# A nanobody on the strand face of a fungal hydrophobin

## The hydrophobin surface

The target was a hydrophobin from the fungus *Hymenoscyphus*, possibly one domain of a longer protein. Hydrophobins are small, cysteine-rich fungal proteins known for gathering at boundaries between water and air.

Target sequence: MKPIVILTFGIAVVNAQLGRGWCNGGTAGNGGCEANGGHTYCCRQESRPGFRTERLIRTSSQNAAGGTTCWVENIQGQIQCAA

The binder was a nanobody, a single antibody domain that reads its target mainly through three loops, the CDRs.

Starting nanobody: QVQLVESGGGLVQPGGSLRLSCAASGSISKINAMGWYRQAPGKQRELVAHILSSGTTNYADSVKGRFTISRDNAKNTVYLQMNSLKPEDTAVYYCNELEYKRGGDAYVFYPVGDSWGQGTQVTVSS

Predicted starting complex, target first:
Amino acid sequence: MKPIVILTFGIAVVNAQLGRGWCNGGTAGNGGCEANGGHTYCCRQESRPGFRTERLIRTSSQNAAGGTTCWVENIQGQIQCAA
Amino acid sequence: QVQLVESGGGLVQPGGSLRLSCAASGSISKINAMGWYRQAPGKQRELVAHILSSGTTNYADSVKGRFTISRDNAKNTVYLQMNSLKPEDTAVYYCNELEYKRGGDAYVFYPVGDSWGQGTQVTVSS
């Protein structure tokens, strides 16, 4: 069984659906990550102050009102699920 | 519940500027947070800038450095100064009152109600 193969010149994008991210220690979500055995984090695609823990991103998620973004101090992240 | 009316949109060339206004029907001085959202056709509404009653401002990565949110409590108005506009900024812009919640060291923001005004169209095109 072959996984999804992503071939790009100059960009190594592998398993784009799973993705890699740098996250804070956790944030408020809608409970969906936890219901599926994960946790809710505020994450970015690059390491920045407040976003230092590398995690494999399972899926995007939302806060209780359906919003998808979060902020550590003045740096924006995305609400995501990971282990 | 304060009523909010957006204005100031228009057609502008890439690199141009616009100033949007969010006029409130009542006092905004005690409102904890106000924000600007935008929605392009076929896309979800996204929060692009917000300002707290303390004066603290935050921005989405896509607009940081180009947009400035401000508030004038005497005029009960929140502004969005939009500089260096790009075609990707084309959207209907909405303002709303926000609530926020701290989760760990992060903050999440969400609109205080589920009603939205008519918005103001911004179109960036040559």

Residues in both chains are numbered sequentially along the sequences shown, not by an antibody scheme.

The site combined strands and loops. The target's strands supplied Cys42, Arg44, Cys70, Trp71, Val72, Ile75, Gln76 and Ile79; its loops supplied Asn24, Gly26, Thr27, Ala28, Asn63, Ala65, Glu73 and Asn74. Trp71 lay at the centre. In the starting pose, binder residues Leu47, His50, Asn58 and Phe109 packed against it, while the backbones of binder Tyr59 and Tyr107 hydrogen-bonded to it. At the edge, binder Asp61 formed a salt bridge with target Arg44, and binder Lys64 hydrogen-bonded to the backbone of target Asn74.

No laboratory measurement was made: the structures were predicted, and each effect was judged by how well the model rated the resulting interface.

## CDR2 and the CDR3 loop

The first variant joined a CDR2 mutation to one in CDR3. Under Tyr59Ser/Asp105Leu, interaction with the target was predicted to be strongly disfavoured, and the starting design remained the running best. Tyr59 had made a backbone hydrogen bond to target Trp71, and Asp105 a hydrogen bond to target Asn24. Neither replacement was placed with confidence. Leucine has no polar group with which to replace aspartate's bond, a likely part of the loss, though the two mutations were not separated.

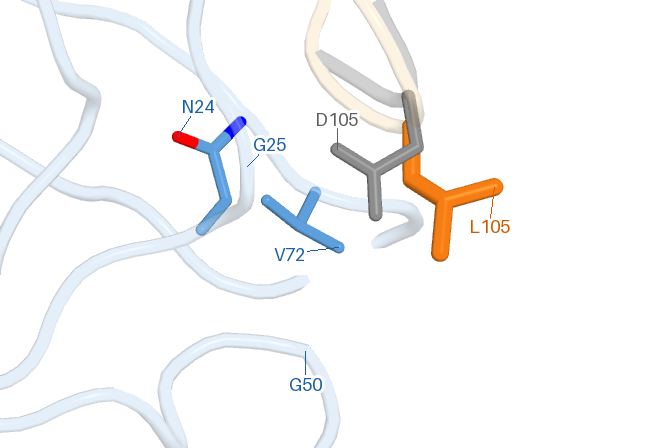
Close-up of Asp105Leu, with the old side chain grey, the new one orange and target residues Asn24, Gly25, Gly50 and Val72 blue. Here and below, any dashes link polar atoms that lie close in one sampled model; the text follows the consensus of the predictions, so the two can differ.

The next variant changed two CDR3 positions. Summary for Gly103Pro/Phe109Trp: a large predicted setback, leaving the starting design in place. Gly103 had hydrogen-bonded through its backbone to target Thr27; Phe109 had packed on target Trp71 and bonded through its backbone to target Asn63. The model gave no reliable position for either new residue. Proline's rigid ring may have suited the glycine position poorly, but the pairing leaves the blame unassigned.

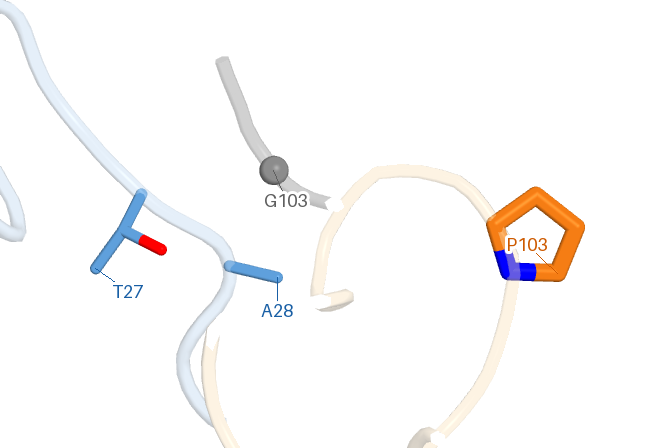
Close-up of Gly103Pro, laid onto the earlier design's pose, with target residues Thr27 and Ala28.

Two CDR2 residues facing target Trp71 were then altered together. The His50Asn/Asn58Tyr change was predicted to help binding, and both mutations were carried into the new running best. Asn50 made only light contact with Trp71, where His50 had packed against it. Tyr58 kept the packing on Trp71 that Asn58 had made, but not the contact with target Asn74. Tyrosine offers a larger, aromatic surface to the tryptophan, which may explain the gain, although the effect of Asn50 was never isolated.

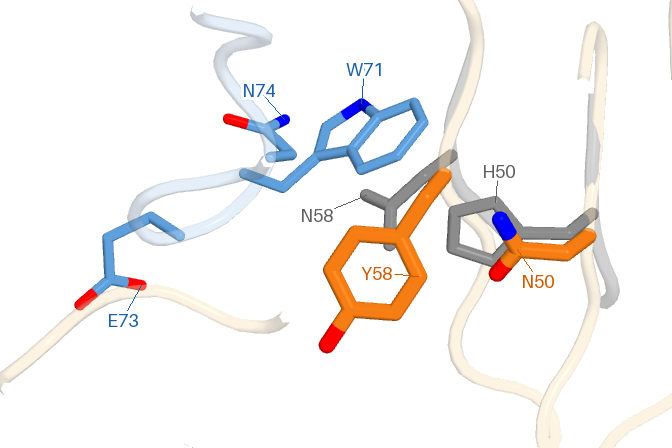
Close-up of Asn58Tyr and His50Asn, with target residues Trp71, Glu73 and Asn74.

Position 58 was changed again, alongside Asp105 in CDR3. Under the Tyr58His/Asp105Gly variant, interaction with the target was predicted to be favoured, and the pair became part of the running best. His58 still packed on Trp71. Asp105 had hydrogen-bonded to target Asn24 and packed on target Val72; Gly105 only grazed Trp71, Val72 and Glu73. Nearby, the backbone of binder Gly104 gained a hydrogen bond to Asn24, while that of Gly103 lost its bond to Thr27. Removing a negative charge close to acidic Glu73 may have helped, but the contacts do not settle which mutation mattered.

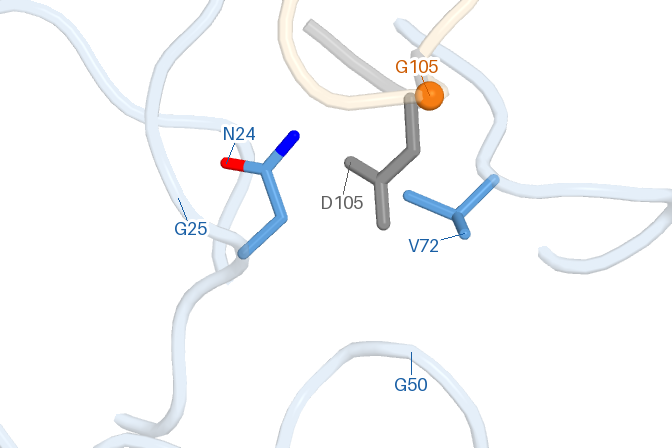
Close-up of Asp105Gly, with target residues Asn24, Gly25, Gly50 and Val72.

## Tyr107 and the CDR3 glycines

The following variant placed glycine at two CDR3 positions. Summary for Tyr107Gly/Pro111Gly: a severe setback by prediction, so neither mutation was kept. Tyr107 had shared a backbone-to-backbone hydrogen bond with target Trp71, and Pro111 had lightly touched target Ala65. In the variant the nanobody settled into a different pose, with Gly107 brushing target Gly25 and Gly111 brushing target Glu34. Glycine's lack of a side chain may have left the loop too loosely defined, though either mutation could have contributed.

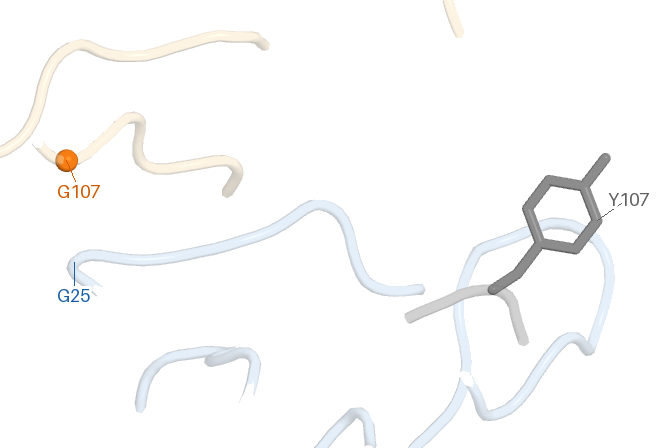
Close-up of Tyr107Gly, with the old binder laid onto the new pose and target residue Gly25.

Tyr107 was tested again, with Gly103. The Gly103Thr/Tyr107Met change was predicted to hurt binding badly, and the running best stood. Gly103 now made only light contacts with target Asn24, Gly26 and Thr27, whereas Tyr107 still held its backbone bond to Trp71. Neither threonine nor methionine could be located dependably. Threonine adds bulk where glycine had none, a plausible source of strain, but the methionine may have mattered as much.

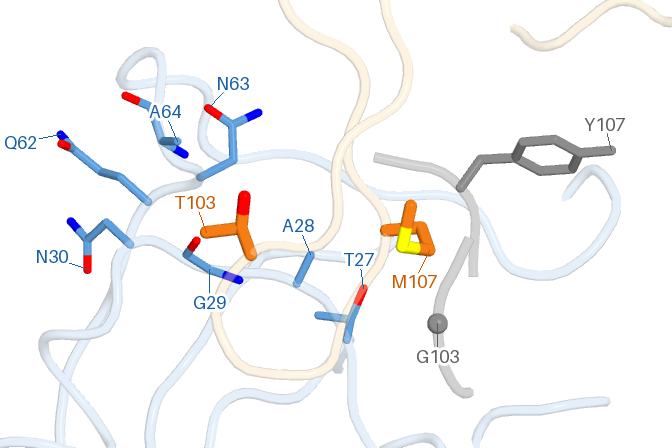
Close-up of Tyr107Met and Gly103Thr, laid onto the earlier design's pose, with target residues Thr27, Ala28, Gly29, Asn30, Gln62, Asn63 and Ala64.

Another variant restored aspartate at position 105 and altered Phe109. Under Gly105Asp/Phe109Tyr, interaction with the target was predicted to be strongly disfavoured, and glycine and phenylalanine were retained. Asp105 regained its hydrogen bond to Asn24 and its packing on Val72, while Tyr109 preserved both the Trp71 packing and the backbone bond to Asn63. Binder His58 even gained a hydrogen bond to the backbone of Glu73, although Gly104 lost its backbone bond to Asn24. The contacts therefore do not explain the size of the loss; the returned negative charge near Glu73 is one possibility.

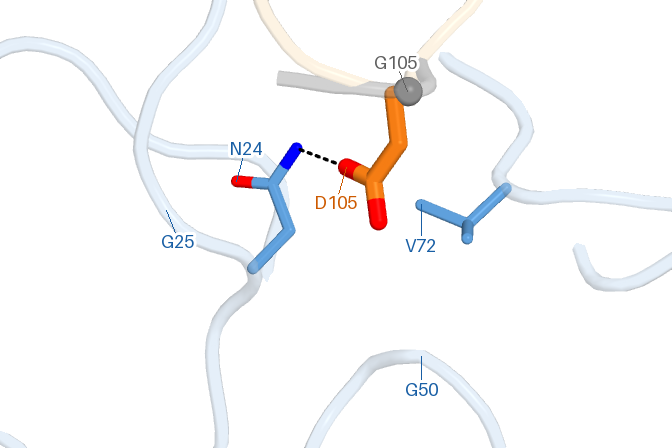
Close-up of Gly105Asp, with target residues Asn24, Gly25, Gly50 and Val72.

The neighbouring glycine was then altered together with Tyr107. Summary for Gly104Gln/Tyr107Trp: a large setback in the prediction, with no change to the running best. The Gly104 backbone had bonded to Asn24 and that of Tyr107 to Trp71, but both replacements lacked a trustworthy placement. Both are larger than the residues they replaced, so crowding is a reasonable inference, without showing which one was responsible.

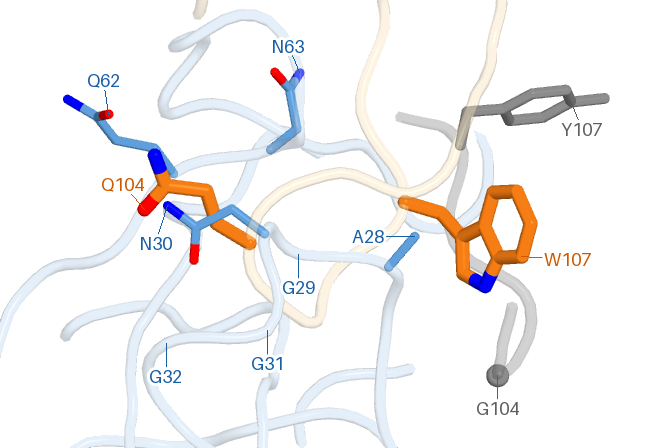
Close-up of Gly104Gln and Tyr107Trp, laid onto the earlier design's pose, with target residues Ala28, Gly29, Asn30, Gly31, Gly32, Gln62 and Asn63.

## Ala106, Pro111 and the aromatic residues

Proline was next introduced in both CDR2 and CDR3. The Tyr59Pro/Ala106Pro change was predicted to hurt binding severely, and it was dropped. Tyr59 had supplied its backbone bond to Trp71; Ala106 had made slight contacts with target Asn24, Thr27, Cys42, Trp71 and Val72. The model was unsure where either proline belonged. Proline cannot make every backbone hydrogen bond available to other residues, which may have counted against it at position 59, but the two sites were not tested apart.

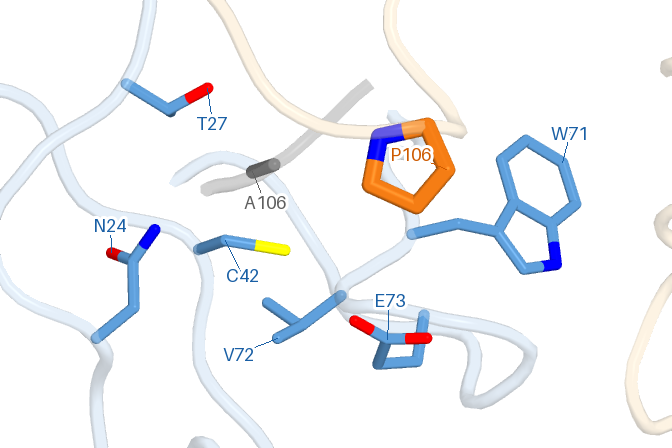
Close-up of Ala106Pro, laid onto the earlier design's pose, with target residues Asn24, Thr27, Cys42, Trp71, Val72 and Glu73.

A smaller alteration at Ala106 came with a larger one at Pro111. Under the Ala106Ser/Pro111Tyr variant, interaction with the target was predicted to be heavily disfavoured, and the running best was unchanged. Ala106 had sat lightly among the same five target residues, and Pro111 had brushed Ala65. Confidence was lacking for both new side chains. Serine brings polarity and tyrosine brings bulk; either might have disturbed the loop.

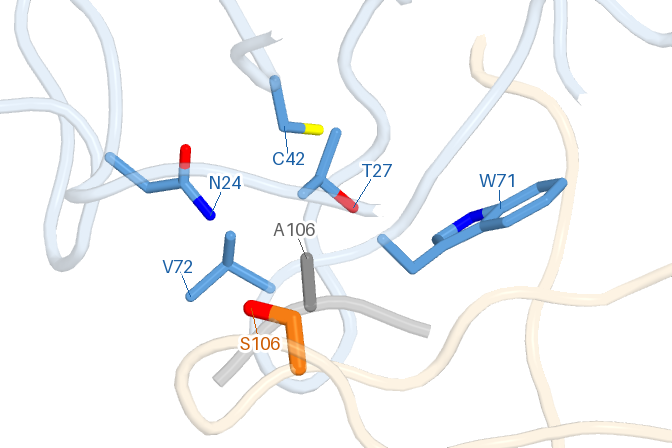
Close-up of Ala106Ser, laid onto the earlier design's pose, with target residues Asn24, Thr27, Cys42, Trp71 and Val72.

Two adjoining aromatics of CDR3 were changed next. Summary for Phe109Tyr/Tyr110Leu: a marked predicted setback, and both original residues stayed. Phe109 had packed on Trp71 and bonded through its backbone to Asn63, while Tyr110 had packed on Ala65. Neither replacement had a clear pose. Leucine loses tyrosine's aromatic ring and hydroxyl, a possible cost at position 110, but Tyr109 was changed at the same time.

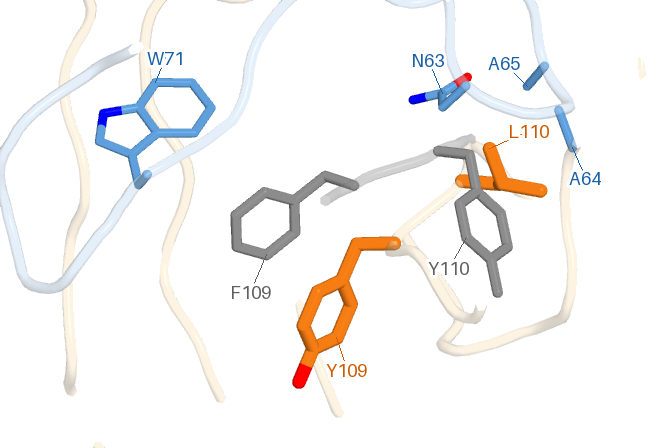
Close-up of Tyr110Leu and Phe109Tyr, laid onto the earlier design's pose, with target residues Asn63, Ala64, Ala65 and Trp71.

The same Phe109 mutation was also paired with one in CDR2. The His58Phe/Phe109Tyr change was predicted to be strongly harmful to binding, so His58 and Phe109 remained. Both had packed on Trp71, and both replacements were left without a confident position. Phenylalanine keeps an aromatic ring but gives up histidine's polarity, which may matter at position 58.

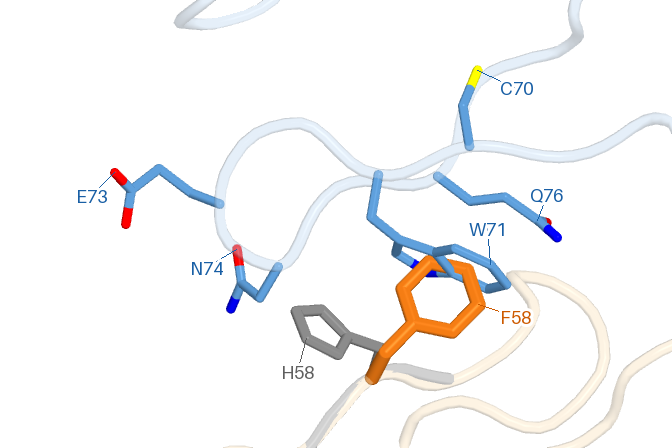
Close-up of His58Phe, laid onto the earlier design's pose, with target residues Cys70, Trp71, Glu73, Asn74 and Gln76.

His58Phe appeared again, this time with a change at Pro111. Under His58Phe/Pro111Leu, interaction with the target was predicted to be greatly disfavoured, and the running best held. Phe58 did pack on Trp71, as His58 had, so loss of that contact cannot be the explanation. Leu111 held no lasting contact with the target, whereas Pro111 had touched Ala65. Histidine's missing polarity again offers a tentative reason.

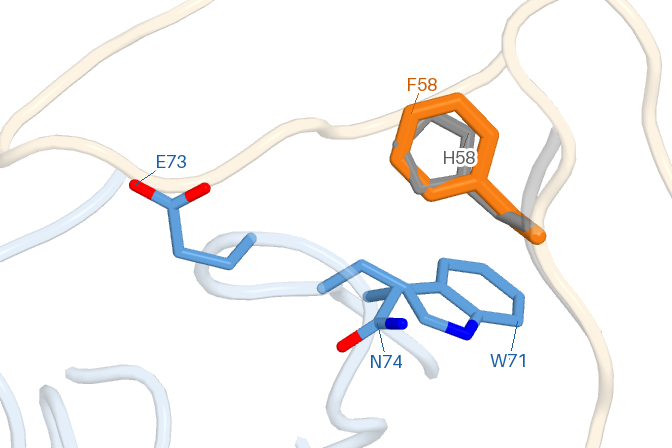
Close-up of His58Phe, with target residues Trp71, Glu73 and Asn74.

## Contacts around Trp71

Two residues bonded to the target through their backbones were then altered. Summary for Tyr59Met/Phe109His: a pronounced setback, as predicted, and neither mutation advanced. Tyr59 had bonded to Trp71; Phe109 had packed on that tryptophan and bonded to Asn63. The model could not settle either new residue. Histidine is smaller and more polar than phenylalanine, perhaps a poorer partner for Trp71 here.

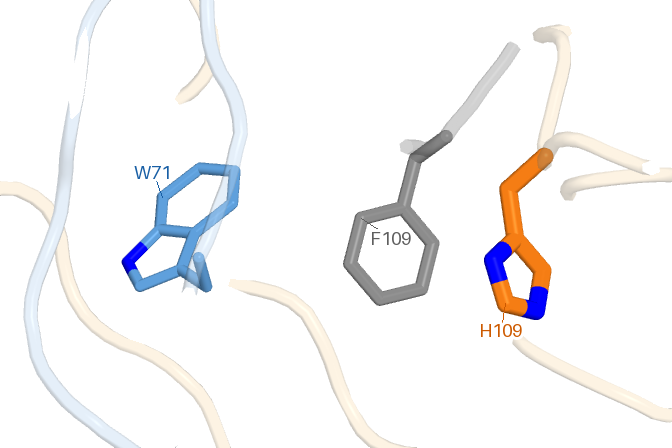
Close-up of Phe109His, laid onto the earlier design's pose, with target residue Trp71.

Valine was tried at two CDR3 positions. The Phe109Val/Pro111Val change was predicted to hurt binding greatly, and the running best survived intact. Phe109's packing on Trp71 and Pro111's light touch on Ala65 gave way to residues of uncertain position. Valine is non-polar but lacks phenylalanine's broad aromatic face, the likelier of the two losses to matter.

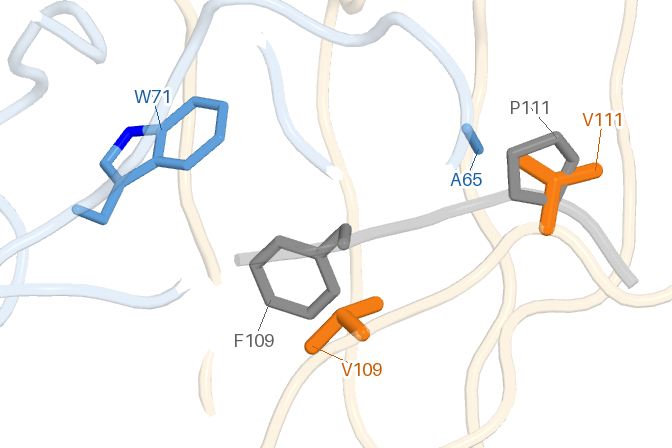
Close-up of Phe109Val and Pro111Val, laid onto the earlier design's pose, with target residues Ala65 and Trp71.

Gly103 and Ala106, both small, were replaced by larger residues. Under the Gly103Glu/Ala106Phe variant, interaction with the target was predicted to be severely disfavoured, and the small pair was retained. Each had made only light contacts, Gly103 with Asn24, Gly26 and Thr27, and Ala106 with its wider group around Trp71. Neither newcomer was positioned convincingly. Added bulk is the simplest inference, though glutamate also brought charge.

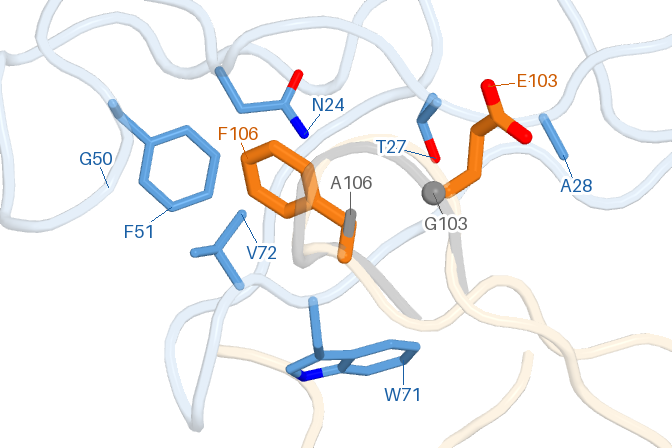
Close-up of Ala106Phe and Gly103Glu, laid onto the earlier design's pose, with target residues Asn24, Thr27, Ala28, Gly50, Phe51, Trp71 and Val72.

A further variant made a subtle change at Tyr59 beside a repeated one at Phe109. Summary for Tyr59Phe/Phe109His: a large setback in prediction, and the running best was kept. Phe59 differs from tyrosine only by the missing hydroxyl, yet neither it nor His109 received a confident pose. Since Tyr59's listed bond came from its backbone, the contacts do not explain a need for that hydroxyl; His109 may account for much of the loss.

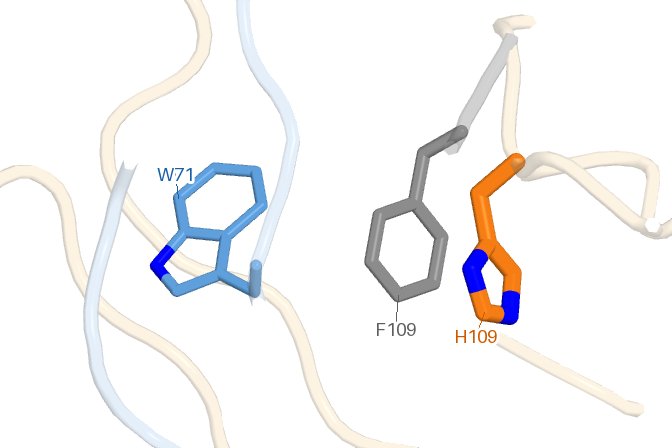
Close-up of Phe109His, laid onto the earlier design's pose, with target residue Trp71.

## The resulting interface

The overall best was the design carrying His50Asn, Asn58His and Asp105Gly relative to the start. It was predicted to be far better than the starting nanobody, with moderate confidence in its interface.

Best design: QVQLVESGGGLVQPGGSLRLSCAASGSISKINAMGWYRQAPGKQRELVANILSSGTTHYADSVKGRFTISRDNAKNTVYLQMNSLKPEDTAVYYCNELEYKRGGGAYVFYPVGDSWGQGTQVTVSS

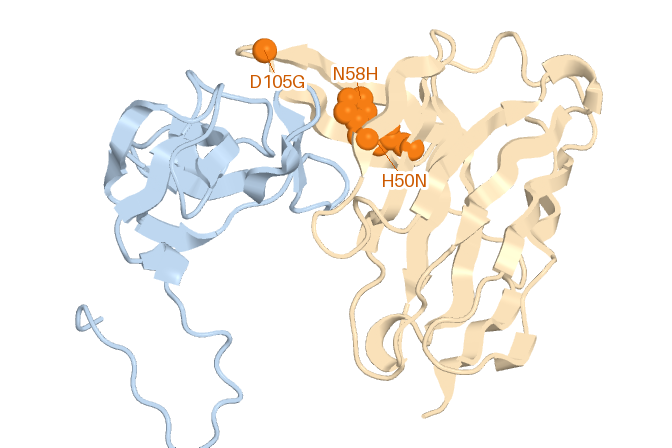
The whole final complex, with the target pale blue, the binder pale orange and the side chains that differ from the start shown as orange spheres.

## What this target wants from a binder

The predictions favoured a nanobody built around the target's Trp71. Binder Leu47, His58 and Phe109 packed on it, while the backbones of Tyr59 and Tyr107 bonded to it. Position 58 favoured an aromatic residue with some polarity: tyrosine and then histidine accompanied gains, whereas phenylalanine failed in both pairings. At 109, phenylalanine was preferred; tryptophan, tyrosine, histidine and valine all appeared in losing variants, so aromaticity alone was not enough.

Along CDR3, the predictions favoured small residues at 103 to 106: glycine at the first three and alanine at the last. Bulk, and at 105 a negative charge, are best avoided, though every test there was paired with another mutation. The same caution applies to keeping Tyr59, Tyr107, Tyr110 and Pro111, whose replacements all came in losing pairs.

At the edges, Asp61 paired its negative charge with target Arg44, Lys64 reached the backbone of target Asn74, and Val108 packed on target Asn63. These residues were never varied, so keeping them is prudent rather than proven. The broader lesson is that restoring a contact did not guarantee a better prediction: Asp105 recovered its bond to Asn24, and its variant still fell far behind.